Interviewer: The target is a DUF29 domain-containing protein from Alphaproteobacteria.

Target sequence: MDRPSLYDDDIVTWAEEQAAALRALAERPELSNAVDWENVAQEIESVGRSHLRAVEGLLIQTLAHLLKRASAPLAPASLHWREEIATFQITAWNAYEASMRQRLNWSRIWKSAVTAAEAGLGAYGNALLPGLPEACPIRPEDLLTETFDIERALRTIAASVARR

Starting binder: QEFEFSDEARRFMKKQLKRFYRLYSRIAKRLAKILAEVPDNEELRDLFRDVMERAEEIREALEKL

A model of the two together, with the target as the first chain:
Amino acid sequence: MDRPSLYDDDIVTWAEEQAAALRALAERPELSNAVDWENVAQEIESVGRSHLRAVEGLLIQTLAHLLKRASAPLAPASLHWREEIATFQITAWNAYEASMRQRLNWSRIWKSAVTAAEAGLGAYGNALLPGLPEACPIRPEDLLTETFDIERALRTIAASVARR
Amino acid sequence: QEFEFSDEARRFMKKQLKRFYRLYSRIAKRLAKILAEVPDNEELRDLFRDVMERAEEIREALEKL
Repeated sequence: MDRPSLYDDDIVTWAEEQAAALRALAERPELSNAVDWENVAQEIESVGRSHLRAVEGLLIQTLAHLLKRASAPLAPASLHWREEIATFQITAWNAYEASMRQRLNWSRIWKSAVTAAEAGLGAYGNALLPGLPEACPIRPEDLLTETFDIERALRTIAASVARR
Repeated sequence: QEFEFSDEARRFMKKQLKRFYRLYSRIAKRLAKILAEVPDNEELRDLFRDVMERAEEIREALEKL
């Protein structure tokens, strides 16, 4: 069996393959039944889920800061939020794996970002833009990209409420 | 394309890396116990090595934050 490399492979796919390999080893009659093979396999599978959740968290932070910047562009902290947008976005892109494309829960990511932005703005006496859509107005491919355009993302958010 | 982290982003990233370090370390401990029972299994040694290498990479990243 070819040995997959952590550094060359999708971490989610790697975790699934390693858990399957471990379960196959557990079926061999010469190996000890004193070992809890299934629990170890499940922990290895959790590596993939943990990396997926980390990317979701970074996307939530990216969108939350975009919402804060769009909602309060003149607030003293607004330039700081722009720097955080750039940092969270590139980190999310660098952690993103192809297998995550169909697994990311965009509805939850957007709703969580709206909640976080509203709370963050409230702490400074600012209000979130009224009338935001139920679905994220920024396309996933416009967020998960090496060539992310912060100004276009801000304009997209602003436009999403202006028609209402 | 390397960015300096803000204080908020640094705290967020450190928290994520600490969670990963604990996860990979726990897996490494369990694999070490398995290898004590079946020390000649090459597939398990390879997996243990991969997990340990990932944990070390994370530890090094934490030191840089």

Designer: All structures and binding changes here are computed predictions, not observations.

Interviewer: Compared with the start, do binder substitutions E8->R, I27->T and R54->M improve binding?

Designer: No, predicted binding declines sharply. With no reliable pose, the cause is uncertain. I27 originally rests against target E43 and I44, and smaller, polar threonine may fill that space poorly.

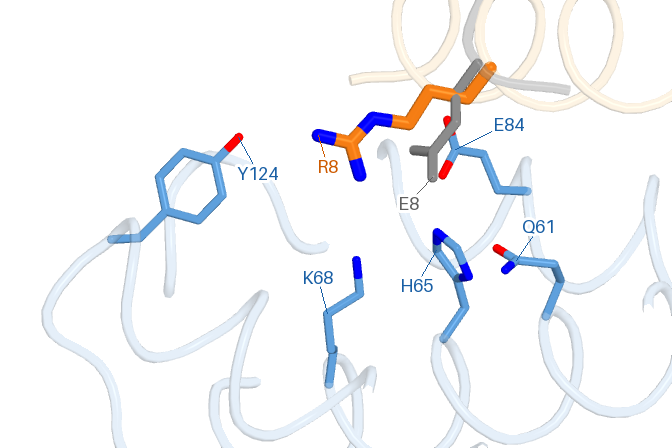
E8->R overlaid on the earlier pose near target H65 and E84, with the old side chain gray, the new orange and target residues blue. Only one of the repeated predictions is pictured each time, with dashes for its possible hydrogen bonds; only those that persist from model to model count as bonds in the text.

Interviewer: Does the R30->D, R54->F variant gain or lose affinity?

Designer: It loses a great deal of predicted affinity. F54 settles against target Y7, I11 and W14, where arginine made only glancing contact. But D30 replaces a salt bridge to target E43 with a like charge, which probably repels it.

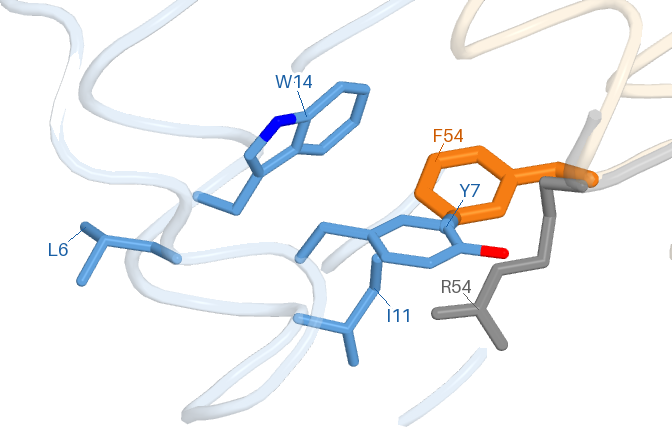
R54->F beside target Y7, I11 and W14.

Interviewer: Would A9->S, L23->Q and D50->Q change binding?

Designer: Yes, it is predicted to strengthen, making this the running best. Q23 keeps leucine's contact with target V47 and adds hydrogen bonds to S46 and S50. Q50 trades a salt bridge with target R3 for a hydrogen bond to W14, while S9 stays against target F88. The amides seem to suit these partly polar patches, though no substitution is isolated.

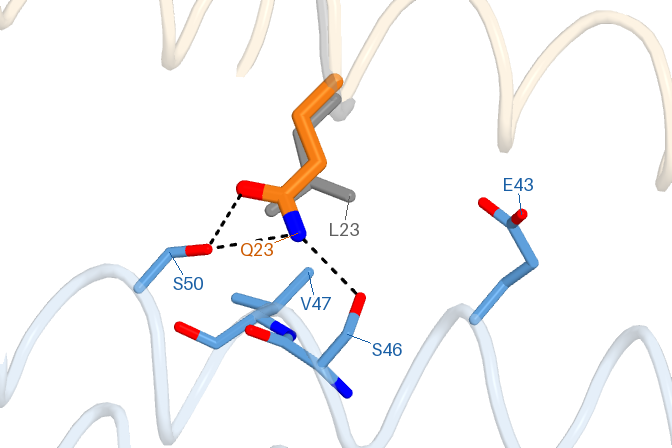
L23->Q beside target S46, V47 and S50.

Interviewer: Do E8->Q and L44->F make the binder stick better?

Designer: No, they make predicted binding worse. F44 adds target L22 to leucine's partners, L25 and W37. Q8 removes a like charge near target E84 but loses the hydrogen bond to target H65, which may matter more.

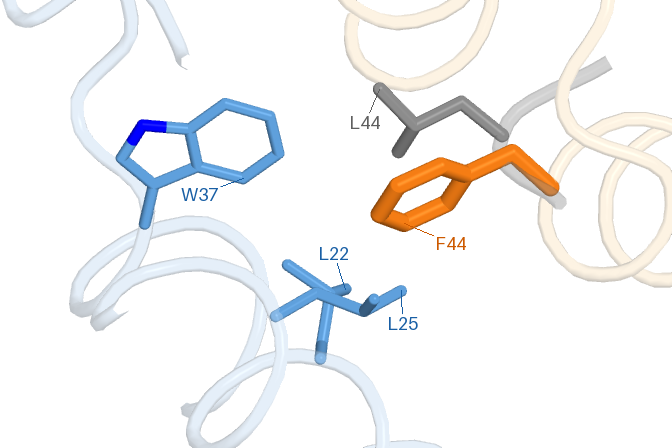
L44->F among target L22, L25 and W37.

Interviewer: Against the running best, do E4->D, M13->R and Y24->P improve binding?

Designer: No, predicted binding collapses, and no dependable pose emerges. Proline probably disrupts the first helix, and it cannot reproduce Y24's hydrogen bond to target H51. Arginine also brings charge to where M13 lies against target T91.

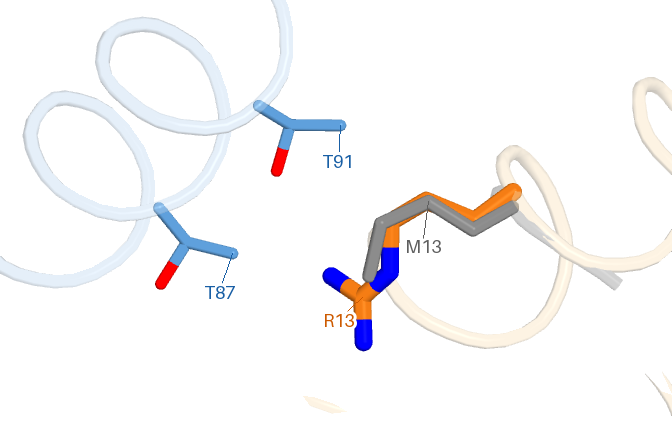
M13->R near target T87 and T91.

Interviewer: Does Q50->E with E53->A gain or lose affinity?

Designer: Neither; predicted affinity is about unchanged, so the running best stays. Glutamate keeps the hydrogen bond to target W14, and position 53 has no lasting contact either way.

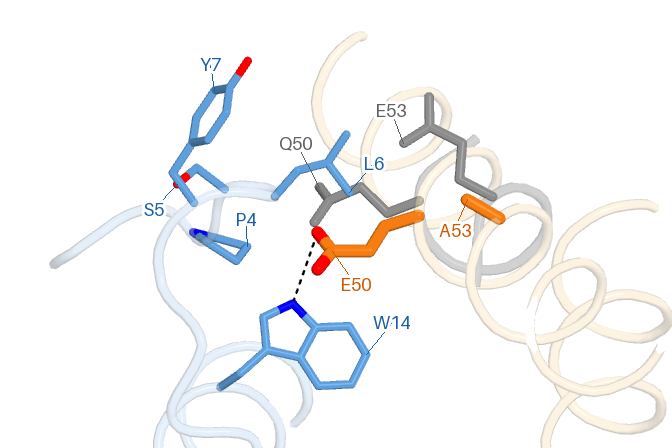
Q50->E and E53->A near target Y7 and W14.

Interviewer: Would E8->S and Y24->M bind any differently?

Designer: Yes, far more weakly in the model. S8 hydrogen-bonds to target E84 instead of H65. M24 lies against target Y7, giving up tyrosine's packing on V47 and hydrogen bond to H51. Binder Q16 and F20 also lose target A54, suggesting the helix sits less snugly.

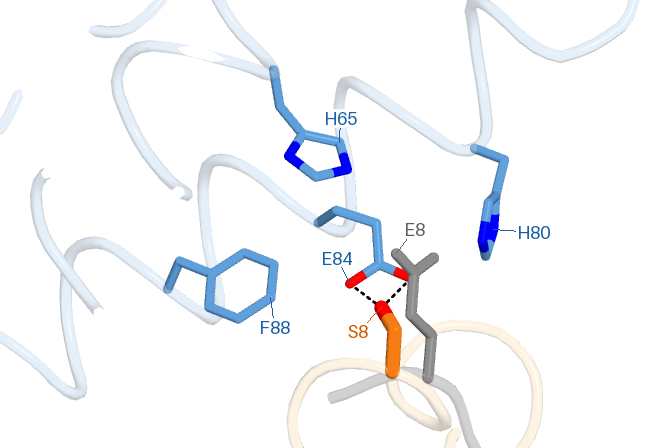
E8->S near target H65 and E84.

Interviewer: Do R30->Y, Q50->E and R54->L help it stick?

Designer: No, predicted binding worsens. Y30 leaves target E43 for N39 and V40, and L54 cannot keep arginine's hydrogen bond to the target Y7 backbone. E50 gains a salt bridge to target R3 and was tolerated earlier, so I suspect the lost arginines.

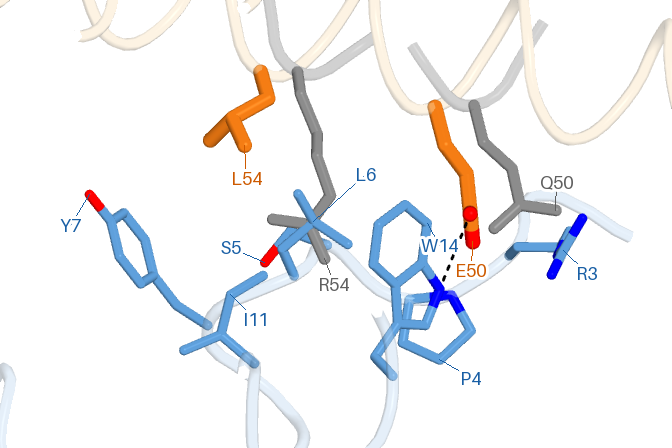
Q50->E and R54->L near target R3, Y7 and W14.

Interviewer: Do E8->N, Q23->E and Q50->H improve on the running best?

Designer: No, predicted binding declines. Each sheds hydrogen bonding to the target: N8 with H65, E23 with S46, and H50 with W14. Any of these losses could contribute.

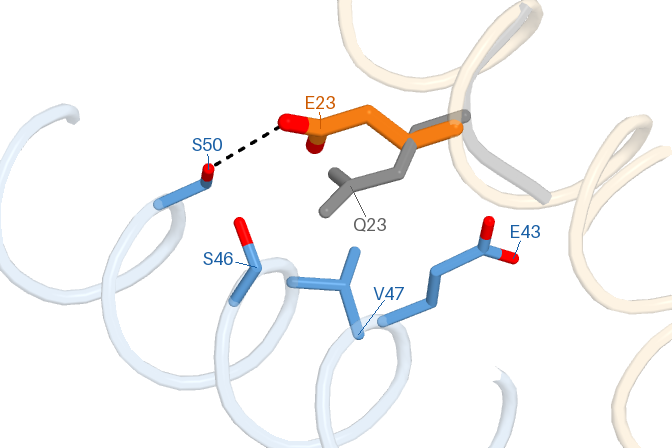
Q23->E beside target S46, V47 and S50.

Interviewer: Is affinity gained or lost with E8->L, R30->Y and L47->N?

Designer: Lost, the model predicts. L8 touches target E84 and F88 but cannot hydrogen-bond to H65, while Y30 again bonds to target N39. Polar N47 hydrogen-bonds to target Q18 but abandons leucine's contacts with W14, L22 and I44, probably a poor exchange on such a hydrophobic patch.

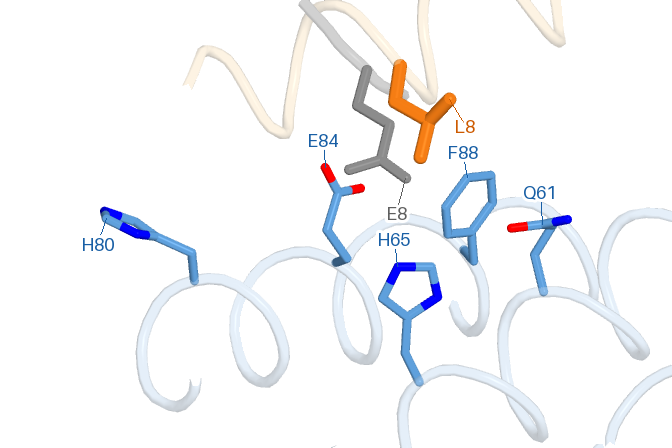
E8->L near target H65, E84 and F88.

Interviewer: Would Q1->N and D7->G make any difference?

Designer: Yes, predicted binding is stronger, and this becomes the running best. Neither position makes much contact, but the backbones of binder E8 and S9 now hydrogen-bond to target E84. Glycine may let the start of the helix adjust, or removing aspartate may ease repulsion, though this step doesn't separate it from N1.

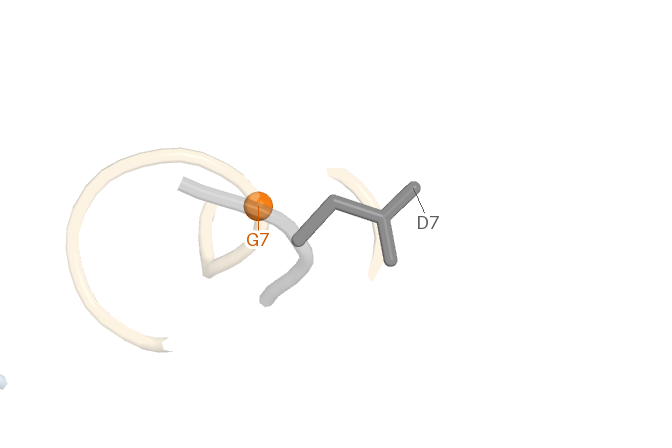
D7->G, with no target residue close enough to draw.

Interviewer: Do E8->H and Y24->H make it stick better?

Designer: No, predicted binding is much worse. H8 rests on target E84 and F88 without the H65 hydrogen bond, and binder S9 loses its bonds to E84. H24 still touches target V47 but bonds to Y7 instead of H51. New contacts apparently fail to replace the old ones.

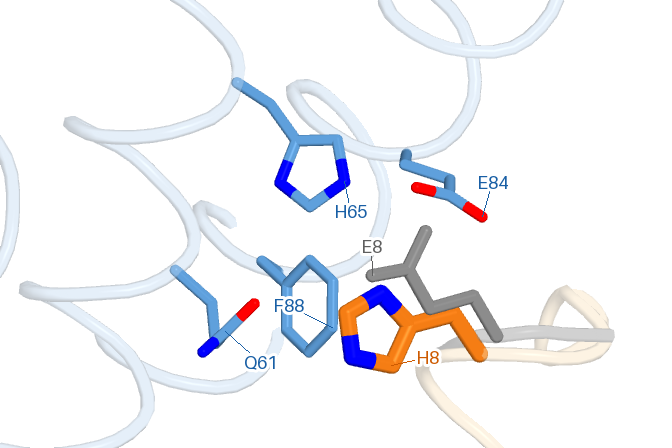
E8->H near target H65, E84 and F88.

Interviewer: Do E4->V and E37->K improve binding over the running best?

Designer: No, predicted binding is on a par, so neither is kept. Position 4 only grazes the target either way, and K37 drops a contact with target V35 that seems dispensable.

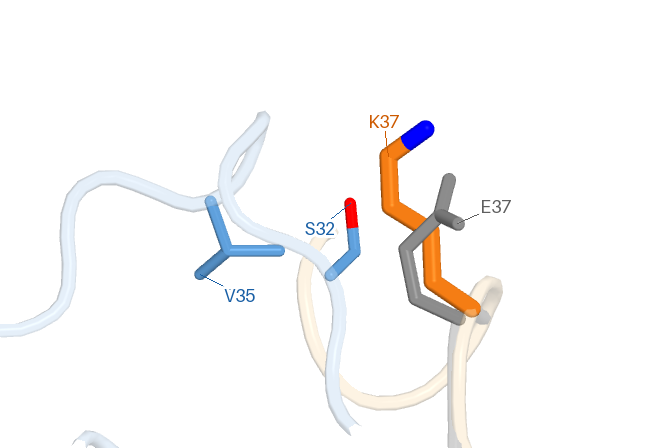
E37->K near target S32 and V35.

Interviewer: Does the S9->P, L47->V, K64->I variant gain or lose affinity?

Designer: Neither, by the prediction, and the running best stands. P9 loses its hydrogen bonds to target E84 but lies against E84, T87 and F88; proline is often tolerated in a helix's first turn. V47 retains only target L22, though binder Y24 and L31 pick up target W14 and L22, perhaps compensating. Position 64 stays out of contact.

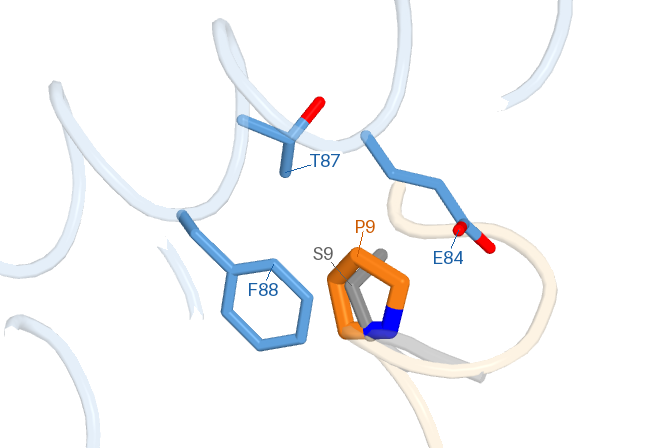
S9->P beside target E84, T87 and F88.

Interviewer: Would F5->S and Q50->V bind differently?

Designer: Essentially no differently in the model, so they are not carried forward. S5 still meets target H80. V50 packs against target Y7 and W14, which may make up for the lost hydrogen bond to W14.

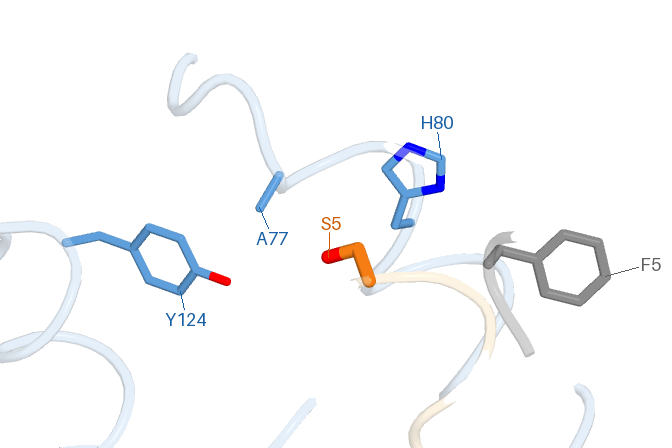
F5->S near target H80, with the old binder overlaid on the new pose.

Interviewer: Do R26->Y and I27->P help it stick?

Designer: No, predicted binding is far worse, with no trustworthy pose. Tyrosine cannot form R26's salt bridge to target E43, and a mid-helix proline probably distorts the stretch where I27 meets target I44.

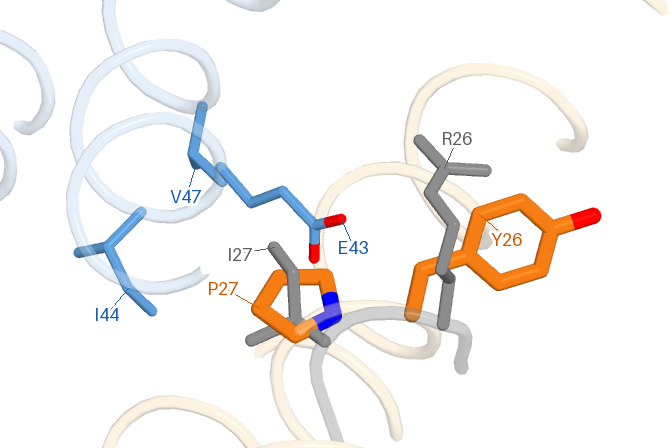
R26->Y and I27->P near target E43, I44 and V47.

Interviewer: Do N1->T and E37->L improve on the running best?

Designer: No, predicted binding stays level, and neither is kept. Position 1 remains free of steady contact, and L37 only brushes target V35, which glutamate rested against.

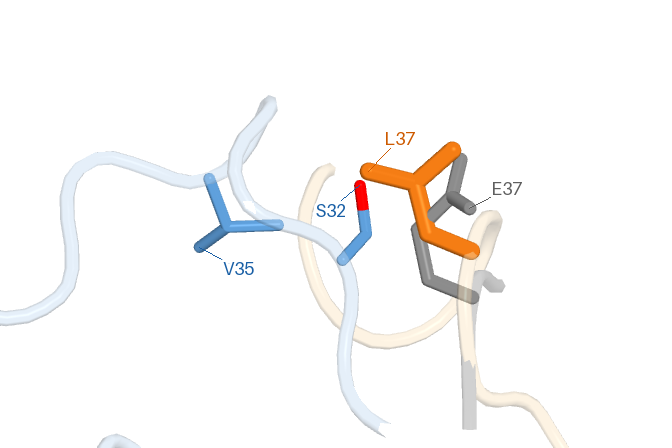
E37->L near target S32 and V35.

Interviewer: Which design comes out best overall?

Designer: The one carrying Q1->N, D7->G, A9->S, L23->Q and D50->Q. It has a confidently modelled interface and better predicted binding than the start.

Final binder: NEFEFSGESRRFMKKQLKRFYRQYSRIAKRLAKILAEVPDNEELRDLFRQVMERAEEIREALEKL

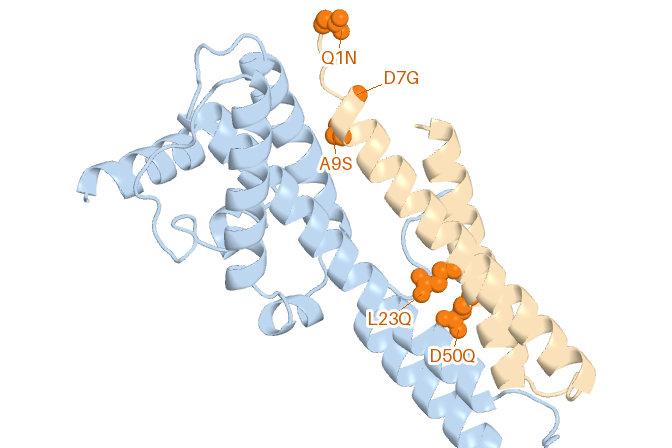
The final complex, with the target pale blue, the binder pale orange and changed side chains as orange spheres.

Interviewer: What does this target want from a binder?

Designer: The predictions favor an intact first helix with hydrophobic side chains along the target: F12 against L58 and F88, M13 against T91, F20 against H51 and A54, and I27 against I44. Binder I34, L44 and L47 cover the hydrophobic surface around target W37 and L22. F12, F20 and I34 are never varied, so their case rests on contacts alone.

Around these, the predictions favor specific polar partners: E8 for target H65, Q23 for S46 and S50, Y24 for H51, and R26 and R30 for E43, with R54 near I11. Every variant replacing E8, Y24, I27, R30 or R54 fares worse, though always alongside other substitutions. The start of the helix is well placed to bond to target E84, with G7 and S9 in the best design. Position 50 accepts glutamine, glutamate or valine against target W14, and positions 4, 5, 37, 53 and 64 look permissive.

The things to avoid are mid-helix prolines, negative charge facing target E43, polar replacements for binder I27 or L47, and extra packing bought by giving up the bonds to target H65 or H51.